Student: I'm looking at a nanobody designed against a DUF1653 domain-containing protein from Pseudomonadota.

The starting design is: EVQLVESGGGLVQPGGSLRLSCAASGSISRFFAMAWYRQAPGKGRELVAGIHIGGNTNYADSVKGRFTISRDNAKNTLYLQMNSLRPEDTAVYYCAFDLDDVSDSGDYQYWGQGTLVTVSS

The target is: MSDAPPSPHPSAAPTALPSSHGAGDPLAPLPEAPPGRYRHYKGGEYEVRGVVRHSETLEPLVLYRPLYGDSGLWVRPHAMFFGSVEVDGRAVPRFARIGD

The predicted pose of the binder on its target:
């Protein structure tokens, strides 16, 4: 007997969990994150592997690995990863793709 | 906590050179990013040069080819070599350090007090 995952209804816990995707609605497609090498505006370089979905919040997360140090795989909200930062009054990408 | 002290500023003629130093009271090898900023009178603070823990550097367009950022982890010191100085380089120069935050911080957390560079005949 396979059960559907429980609804994130408030009655399932004393502290309500976010319900970013209501019952009966189709899941939103994951946004794009072209795989490859990316450069952070402060100079770090990263290997982007793709996008994953947070199982509890449904938030899309970029899966990546720093190309410096040895800290393994990390996730970051997609909107933050592909957002802009202000440098000297100009908007620049937080991370820019630089290759494969 | 880390304290940052800049030195090496002064008065120099156009075309001259200066080397700025930023001495840290603690190890600099753990910082994610380090940078030099400058602020000319009546203007906002602007990025001059940055260096990442992974070794990559970046420069403002106005200083590319003239300024070089470097670090010496053994001496806990960040440097800015400034060559071919121009009157528009006149400013207070600040060093800034960002903690080792693999994911990013939008801002630098530690700042020095500044050192004045005046380029004038």
């Amino acid at each position: 007997m396979s059960d559907a995952p429980p609804s994130p209804h408030p009655s399932a816990a004393p502290t309500a969990l976010p319900s970013s995707h209501g019952a009966g609605d189709p899941l939103a497609p994951l946004p794009e994150a072209p795989p490859g090498r990316y450069r952070h505006y402060k100079g770090g370089e990263y290997e982007v592997r793709g996008v994953v979905r947070h199982s509890e919040t449904l938030e899309p997360l970029v899966l990546y690995r720093p190309l410096y140090g040895d800290s393994g795989l990390w996730v970051r909200p997609h909107a933050m990863f592909f957002g802009s930062v202000e440098v000297d009054g100009r908007a620049v990408p937080r991370f820019a793709r630089i290759g494969d | 906590e880390v304290q940052l002290v800049e030195s090496g500023g002064g008065l120099v003629q156009p075309g001259g050179s200066l080397r700025l130093s930023c001495a840290a009271s603690g190890s600099i090898s753990r910082f994610f990013a380090m940078a030099w900023y400058r602020q000319a009178p009546g203007k906002g603070r602007e990025l001059v040069a940055g260096i990442h823990i992974g070794g990559n550097t970046n420069y403002a367009d106005s200083v590319k080819g003239r300024f070089t950022i470097s670090r010496d982890n053994a001496k806990n010191t960040l440097y800015l070599q400034m060559n071919s100085l121009r009157p528009e380089d006149t400013a207070v120069y600040y060093c800034a350090f960002d903690l080792d935050d693999v994911s990013d911080s939008g801002d630098y957390q530690y700042w020095g007090q500044g050192t004045l560079v005046t380029v004038s005949s």

How does the binder sit?

Tutor: All structures and outcomes here are computed predictions, not measurements. Numbering runs sequentially along each chain, without an antibody scheme.

The binder's CDR1 and CDR2 lie against target K42, G43, G44 and Y68. In CDR3, D98 forms a salt bridge with target K42, V102 rests on target W74, and D104 pairs with target R76 and R94. Framework L47 makes a backbone hydrogen bond to target D88.

Student: How would you classify the effect of the binder substitutions S103Q+D104S+S105Q on binding: increased, decreased or unchanged?

Tutor: Greatly decreased from the start, by prediction. Binder D104 holds both target arginines and hydrogen-bonds to target H40, while the flanking serines contribute little contact. The variant has no reliable pose. Losing the charge is a plausible cause, but the three substitutions cannot be separated.

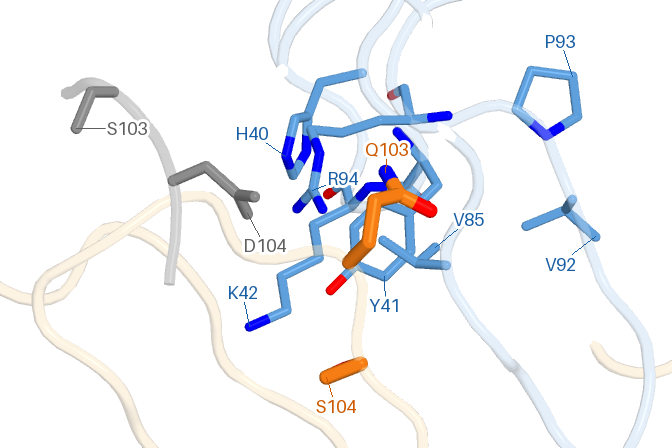
D104S and S103Q laid onto the earlier pose near target H40, Y41, K42 and R94, with old side chains gray, new ones orange and target residues blue. Each close-up shows one of several predicted models, with close polar atoms joined by dashes; the text goes by what most predictions agree on, which may be fewer bonds.

Student: What is the predicted outcome of H52Y for complex formation?

Tutor: It is disfavoured. In CDR2, H52 nestles against target K42, G43, G44 and Y68. The tyrosine variant cannot be placed confidently, perhaps because the larger ring fits poorly so near the target's backbone.

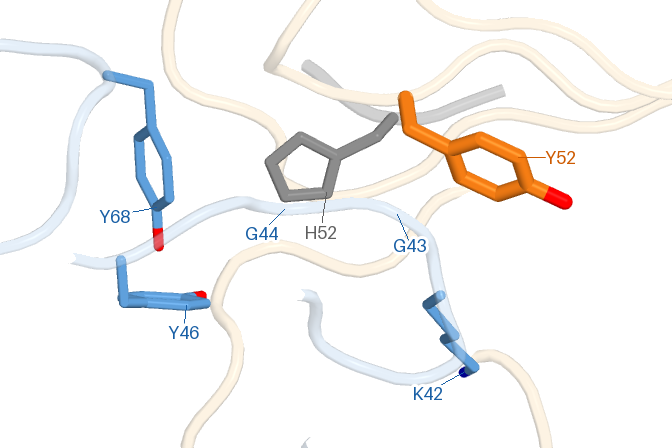
H52Y beside target K42, G43, G44 and Y68.

Student: Does G54R make this a weaker binder?

Tutor: Yes, it is predicted to be weaker. G54 in CDR2 only grazes target Y68, and arginine leaves the pose uncertain. The loop may need glycine's small size or backbone freedom.

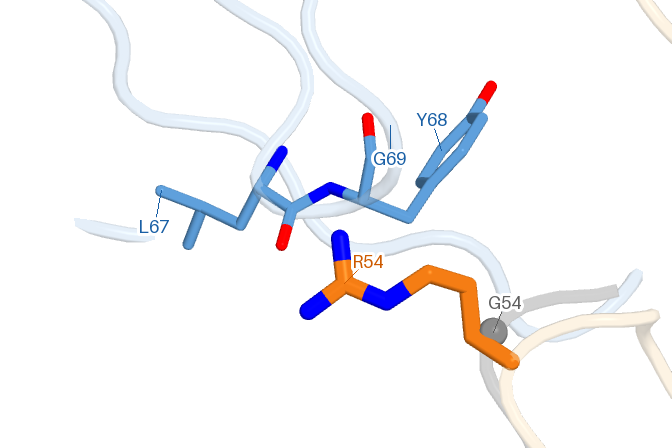
G54R laid onto the earlier pose near target L67, Y68 and G69.

Student: Is binding increased, decreased or unchanged with H52F?

Tutor: Predicted binding is decreased. No dependable pose replaces histidine's fit against target K42 through G44. Phenylalanine lacks tyrosine's hydroxyl, so that group alone is unlikely to explain the earlier loss.

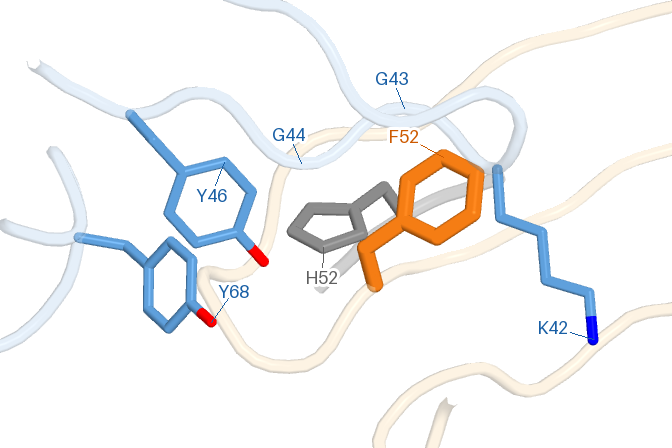
H52F beside target K42, G43, G44 and Y68.

Student: What does H52F+V102T+S105G do to complex formation?

Tutor: It is predicted to be disfavoured, with no clear pose. Besides replacing the histidine, this puts a more polar residue where valine meets target W74. H52F already loses alone, and the CDR3 substitutions do not rescue it.

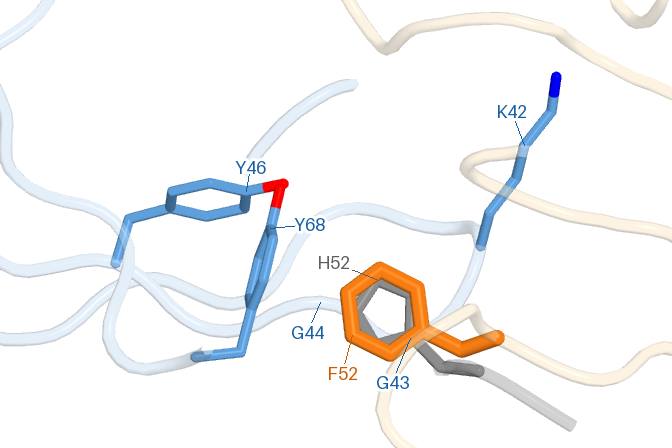
H52F from this variant, with target K42, G43, G44 and Y68.

Student: Does A33W weaken binding?

Tutor: Yes, in the prediction. A33 in CDR1 lies against target K42, which binder D98 and Y108 also contact. The variant's placement is unresolved, and tryptophan may be too bulky for that shared space.

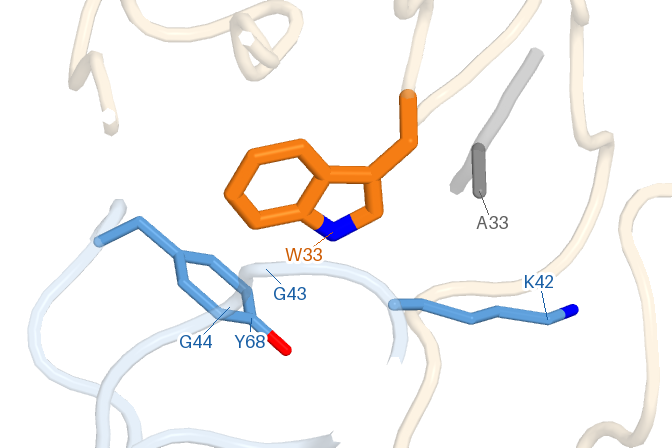
A33W near target K42, G43, G44 and Y68.

Student: How would you classify S103D?

Tutor: Predicted binding is essentially unchanged. Binder S103 brushes target R76, whereas aspartate forms a salt bridge with target K42. A like-charge approach between binder E46 and target D88 also disappears. The contacts do not explain why this brings no gain, and the starting design stays.

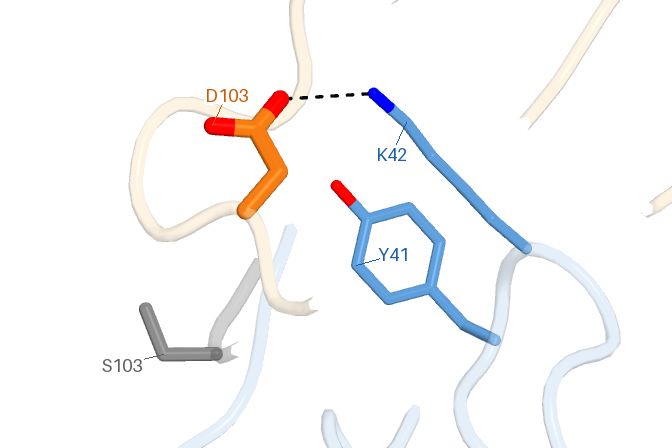
S103D near target Y41 and K42, with the old binder laid onto the new pose.

Student: What do you expect of complex formation with A33E+H52Q+D98Y?

Tutor: It is predicted to be disfavoured. All three original residues touch target K42, and D98Y removes the acid that pairs with it. Without a trustworthy pose, I cannot tell whether the new glutamate compensates at all.

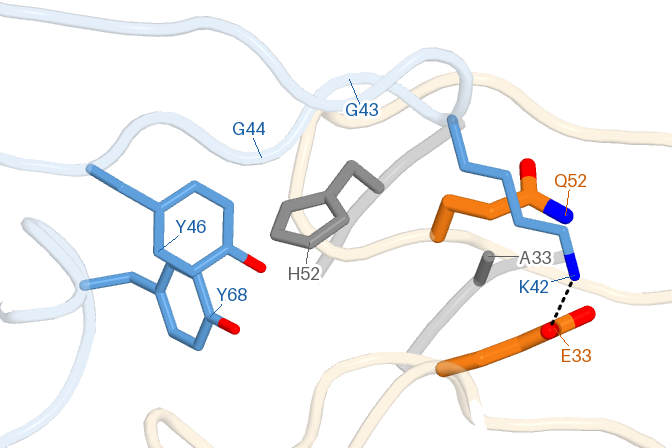
H52Q and A33E near target K42, G43, G44 and Y68.

Student: Does F32V+V102Q+D104P make it a weaker binder?

Tutor: No, a stronger one by prediction, and it becomes the best design so far. In CDR1, V32 keeps phenylalanine's contact with target Y68. Binder Q102 still lies on target W74, but adds hydrogen bonds to target Y46, Y64 and R76. Its amide suits polar partners that valine's side chain cannot bond with.

Binder P104 gives up aspartate's salt bridges and its hold on target H40, instead meeting target M80 and making a backbone hydrogen bond to target R94. Nearby, binder D101 gains contacts with target H40 and K42, and the backbone bond to that lysine shifts from binder D107 to G106. The glutamine network is an appealing explanation, but no substitution is tested alone.

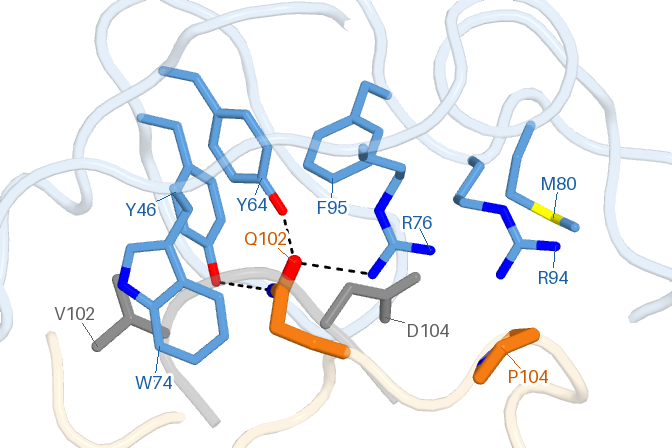
V102Q and D104P among target Y46, Y64, W74, R76, M80 and R94, with the old binder laid onto the new pose.

Student: On that new background, does L99E increase binding, decrease it or leave it unchanged?

Tutor: Modelled binding is about the same, so it is not kept. Neither leucine nor glutamate at this CDR3 position touches the target consistently.

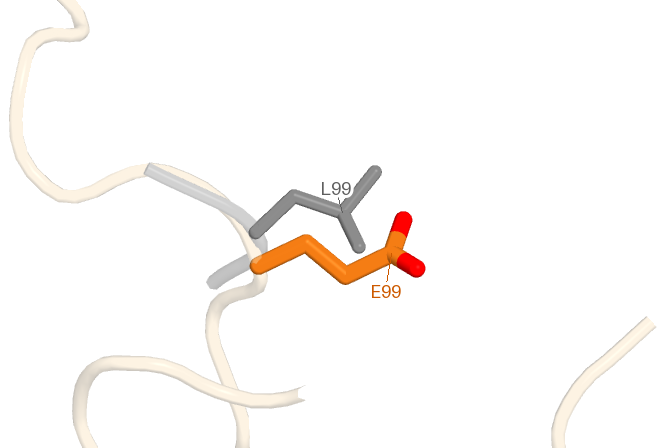
L99E, with no target residue close enough to draw.

Student: What is predicted for complex formation with N56G+G106L+Y108R?

Tutor: It is strongly disfavoured, and no convincing pose emerges. Binder N56 hydrogen-bonds to target E45 and the backbone of G43, using a side chain that glycine lacks. Leucine could disturb binder G106's backbone bonds to target Y41 and K42, while arginine brings positive charge where binder Y108 meets that lysine. Any of these could contribute.

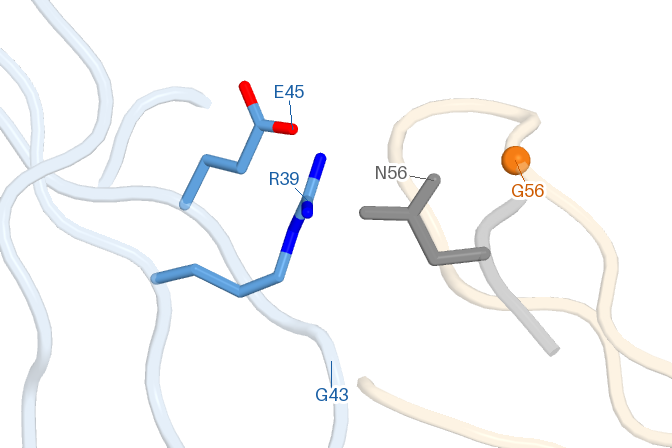
N56G near target R39, G43 and E45.

Student: Is the binder weaker with H52T?

Tutor: Yes, much weaker in the prediction, with an uncertain pose. Short, branched threonine probably cannot cover target G43, G44 and Y68 as histidine does. Since larger rings also lose, histidine's particular shape and polarity seem to matter.

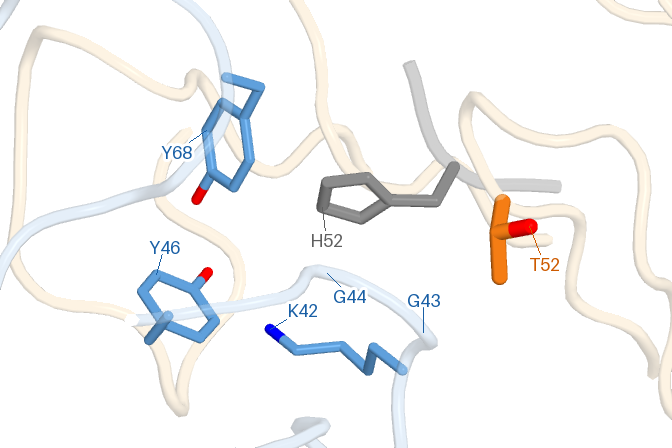
H52T beside target K42, G43, G44 and Y68.

Student: How do you classify N56F+Q102P+Y108F?

Tutor: Predicted binding is sharply decreased. Phenylalanine cannot make binder N56's hydrogen bonds, and proline lacks the amide linking binder Q102 to target Y46, Y64 and R76. Y108F retains a ring that might still meet target K42. Lost hydrogen bonds are a reasonable guess, though there is no reliable pose to check.

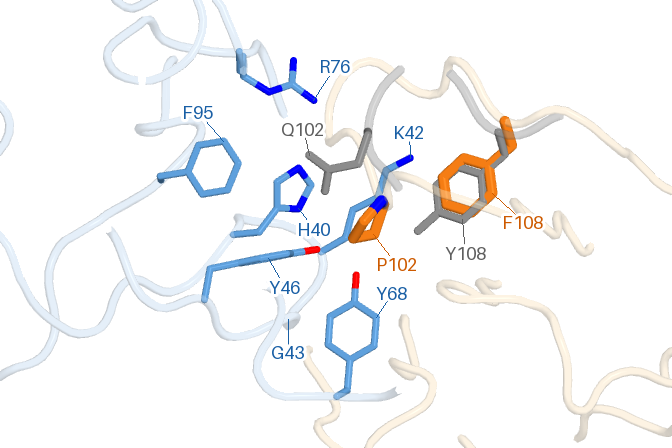
Q102P and Y108F laid onto the earlier pose near target K42, Y46, Y68 and R76.

Student: How should I53E affect complex formation?

Tutor: It is predicted to be disfavoured. Both side chains at this CDR2 position lie against target Y68. The contact survives, but an aromatic ring probably suits hydrophobic isoleucine better than charged glutamate.

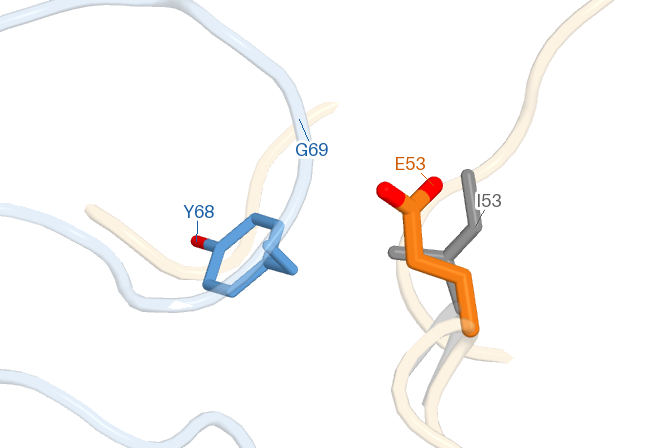
I53E beside target Y68 and G69.

Student: Does D101G give a weaker binder?

Tutor: Yes, far weaker as modelled. Binder D101 rests against target H40 and K42, with a backbone hydrogen bond to that histidine and another bond to target Y46. Glycine keeps none of these. The bonds from binder Q102 to target Y46 and binder L47 to target D88 also vanish, suggesting that aspartate helps seat the wider interface.

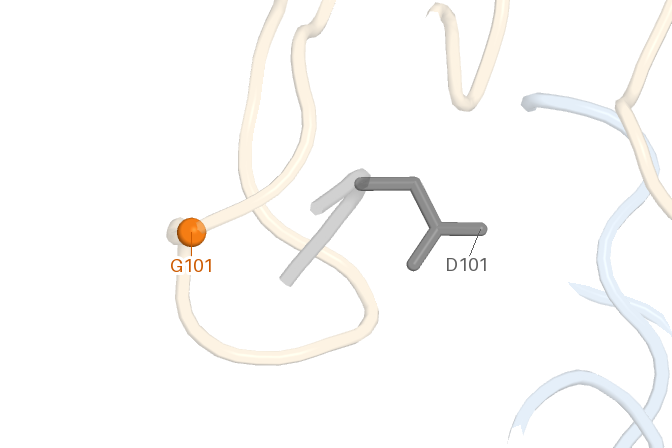
D101G, with the old binder laid onto the new pose and no target residue close enough to draw.

Student: Is binding increased, decreased or unchanged with D100S?

Tutor: Increased, by prediction, making this the best design so far. In CDR3, D100 only skims target Y68, and serine has no persistent contact, so the contacts do not explain the gain. Removing one charge from an acidic loop might ease internal repulsion.

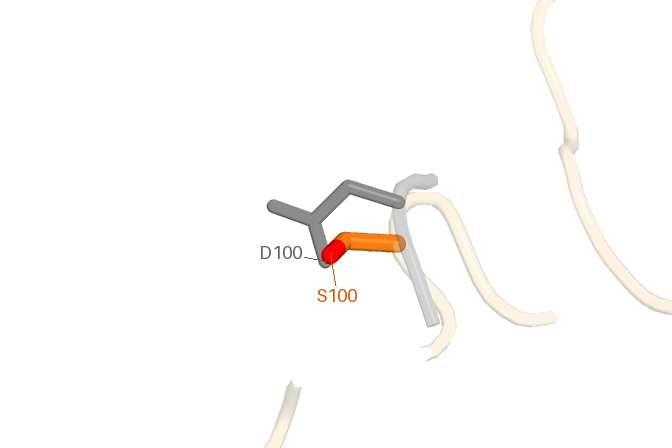
D100S, with no target residue close enough to draw.

Student: With that carried forward, what does H52F+S103N+P104Y do to complex formation?

Tutor: It is predicted to be heavily disfavoured, without a settled pose. The variant repeats the unfavourable histidine replacement and swaps the proline on target M80 for a bulky ring. Binder S103 has only a glancing contact with target R94. Each substitution's share of the loss is unknown.

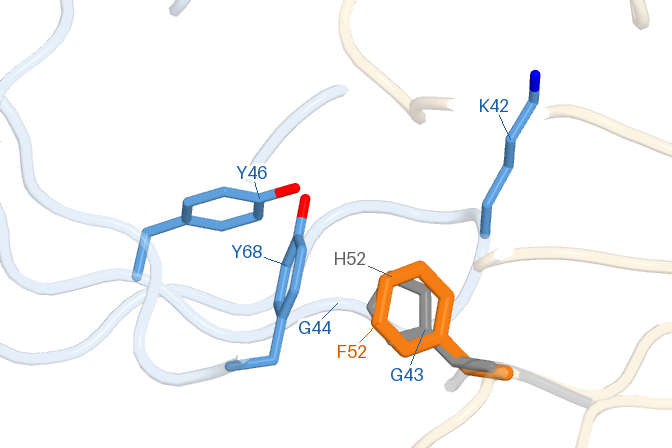
H52F from this variant, near target K42, G43, G44 and Y68.

Student: Does N58K weaken the binder?

Tutor: Yes, predicted binding is far weaker. N58 in CDR2 lightly touches target Y41 and K42, and lysine grazes only the tyrosine. CDR3 actually gains contacts, including backbone bonds to both residues, so contacts alone do not account for the drop. Positive charge near target K42 is one possible cause.

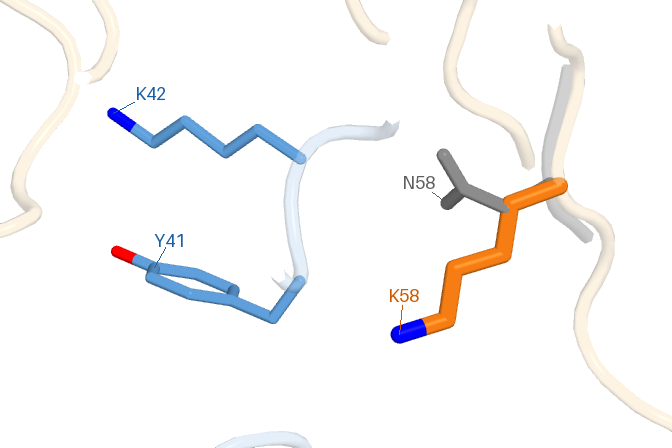
N58K near target Y41 and K42.

Student: How would you classify T57Y+Q102H+Y108E?

Tutor: Computed binding is greatly decreased, and the pose is undetermined. Binder T57 has no stable contact in the best design so far. Histidine may not reproduce binder Q102's hydrogen bonds, and Y108E removes the ring against target K42. Offering that lysine an opposite charge is not enough in this combination.

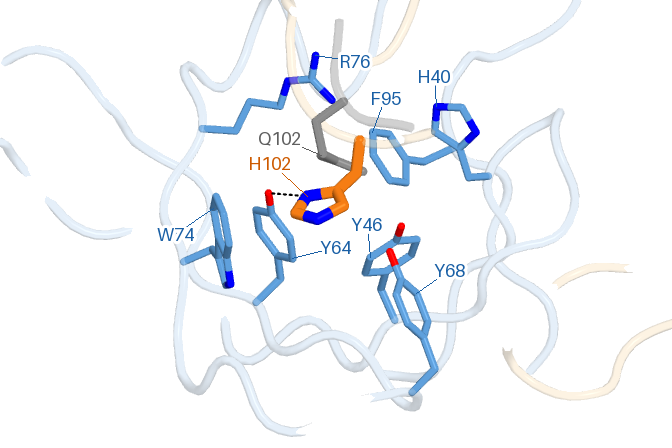
Q102H among target Y46, Y64, W74 and R76.

Student: Which design is best overall?

Tutor: The one carrying F32V+D100S+V102Q+D104P. It is predicted to bind far better than the start, with moderate confidence in its modelled interface.

Its sequence is: EVQLVESGGGLVQPGGSLRLSCAASGSISRFVAMAWYRQAPGKGRELVAGIHIGGNTNYADSVKGRFTISRDNAKNTLYLQMNSLRPEDTAVYYCAFDLSDQSPSGDYQYWGQGTLVTVSS

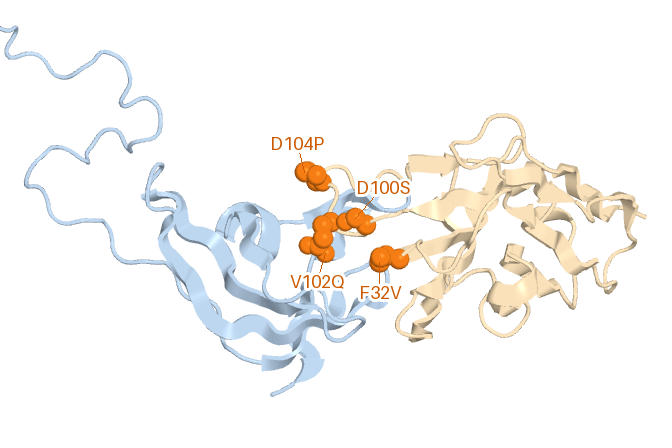
The final complex, with the target pale blue, the binder pale orange and side chains that differ from the start as orange spheres.

Student: What does this target want from a binder?

Tutor: The predictions favour surrounding target K42 with the binder's acidic D98 and D101 and aromatic Y108, plus a backbone bond from G106. In CDR2, they favour histidine at 52 against the target's glycines, a hydrophobic residue at 53 on target Y68, and a hydrogen-bonding amide at 56. In CDR3, the preferred design has glutamine at 102 reaching target Y46, Y64 and R76, proline at 104 on target M80, and serine instead of aspartate at 100.

Single substitutions support the choices at binder positions 52, 53, 100 and 101, while the others rest on contacts and combined changes. The predictions argue against bulky residues at binder positions 33 and 54, glutamate at 53, lysine at 58, replacing H52, and stripping the side chain from D101.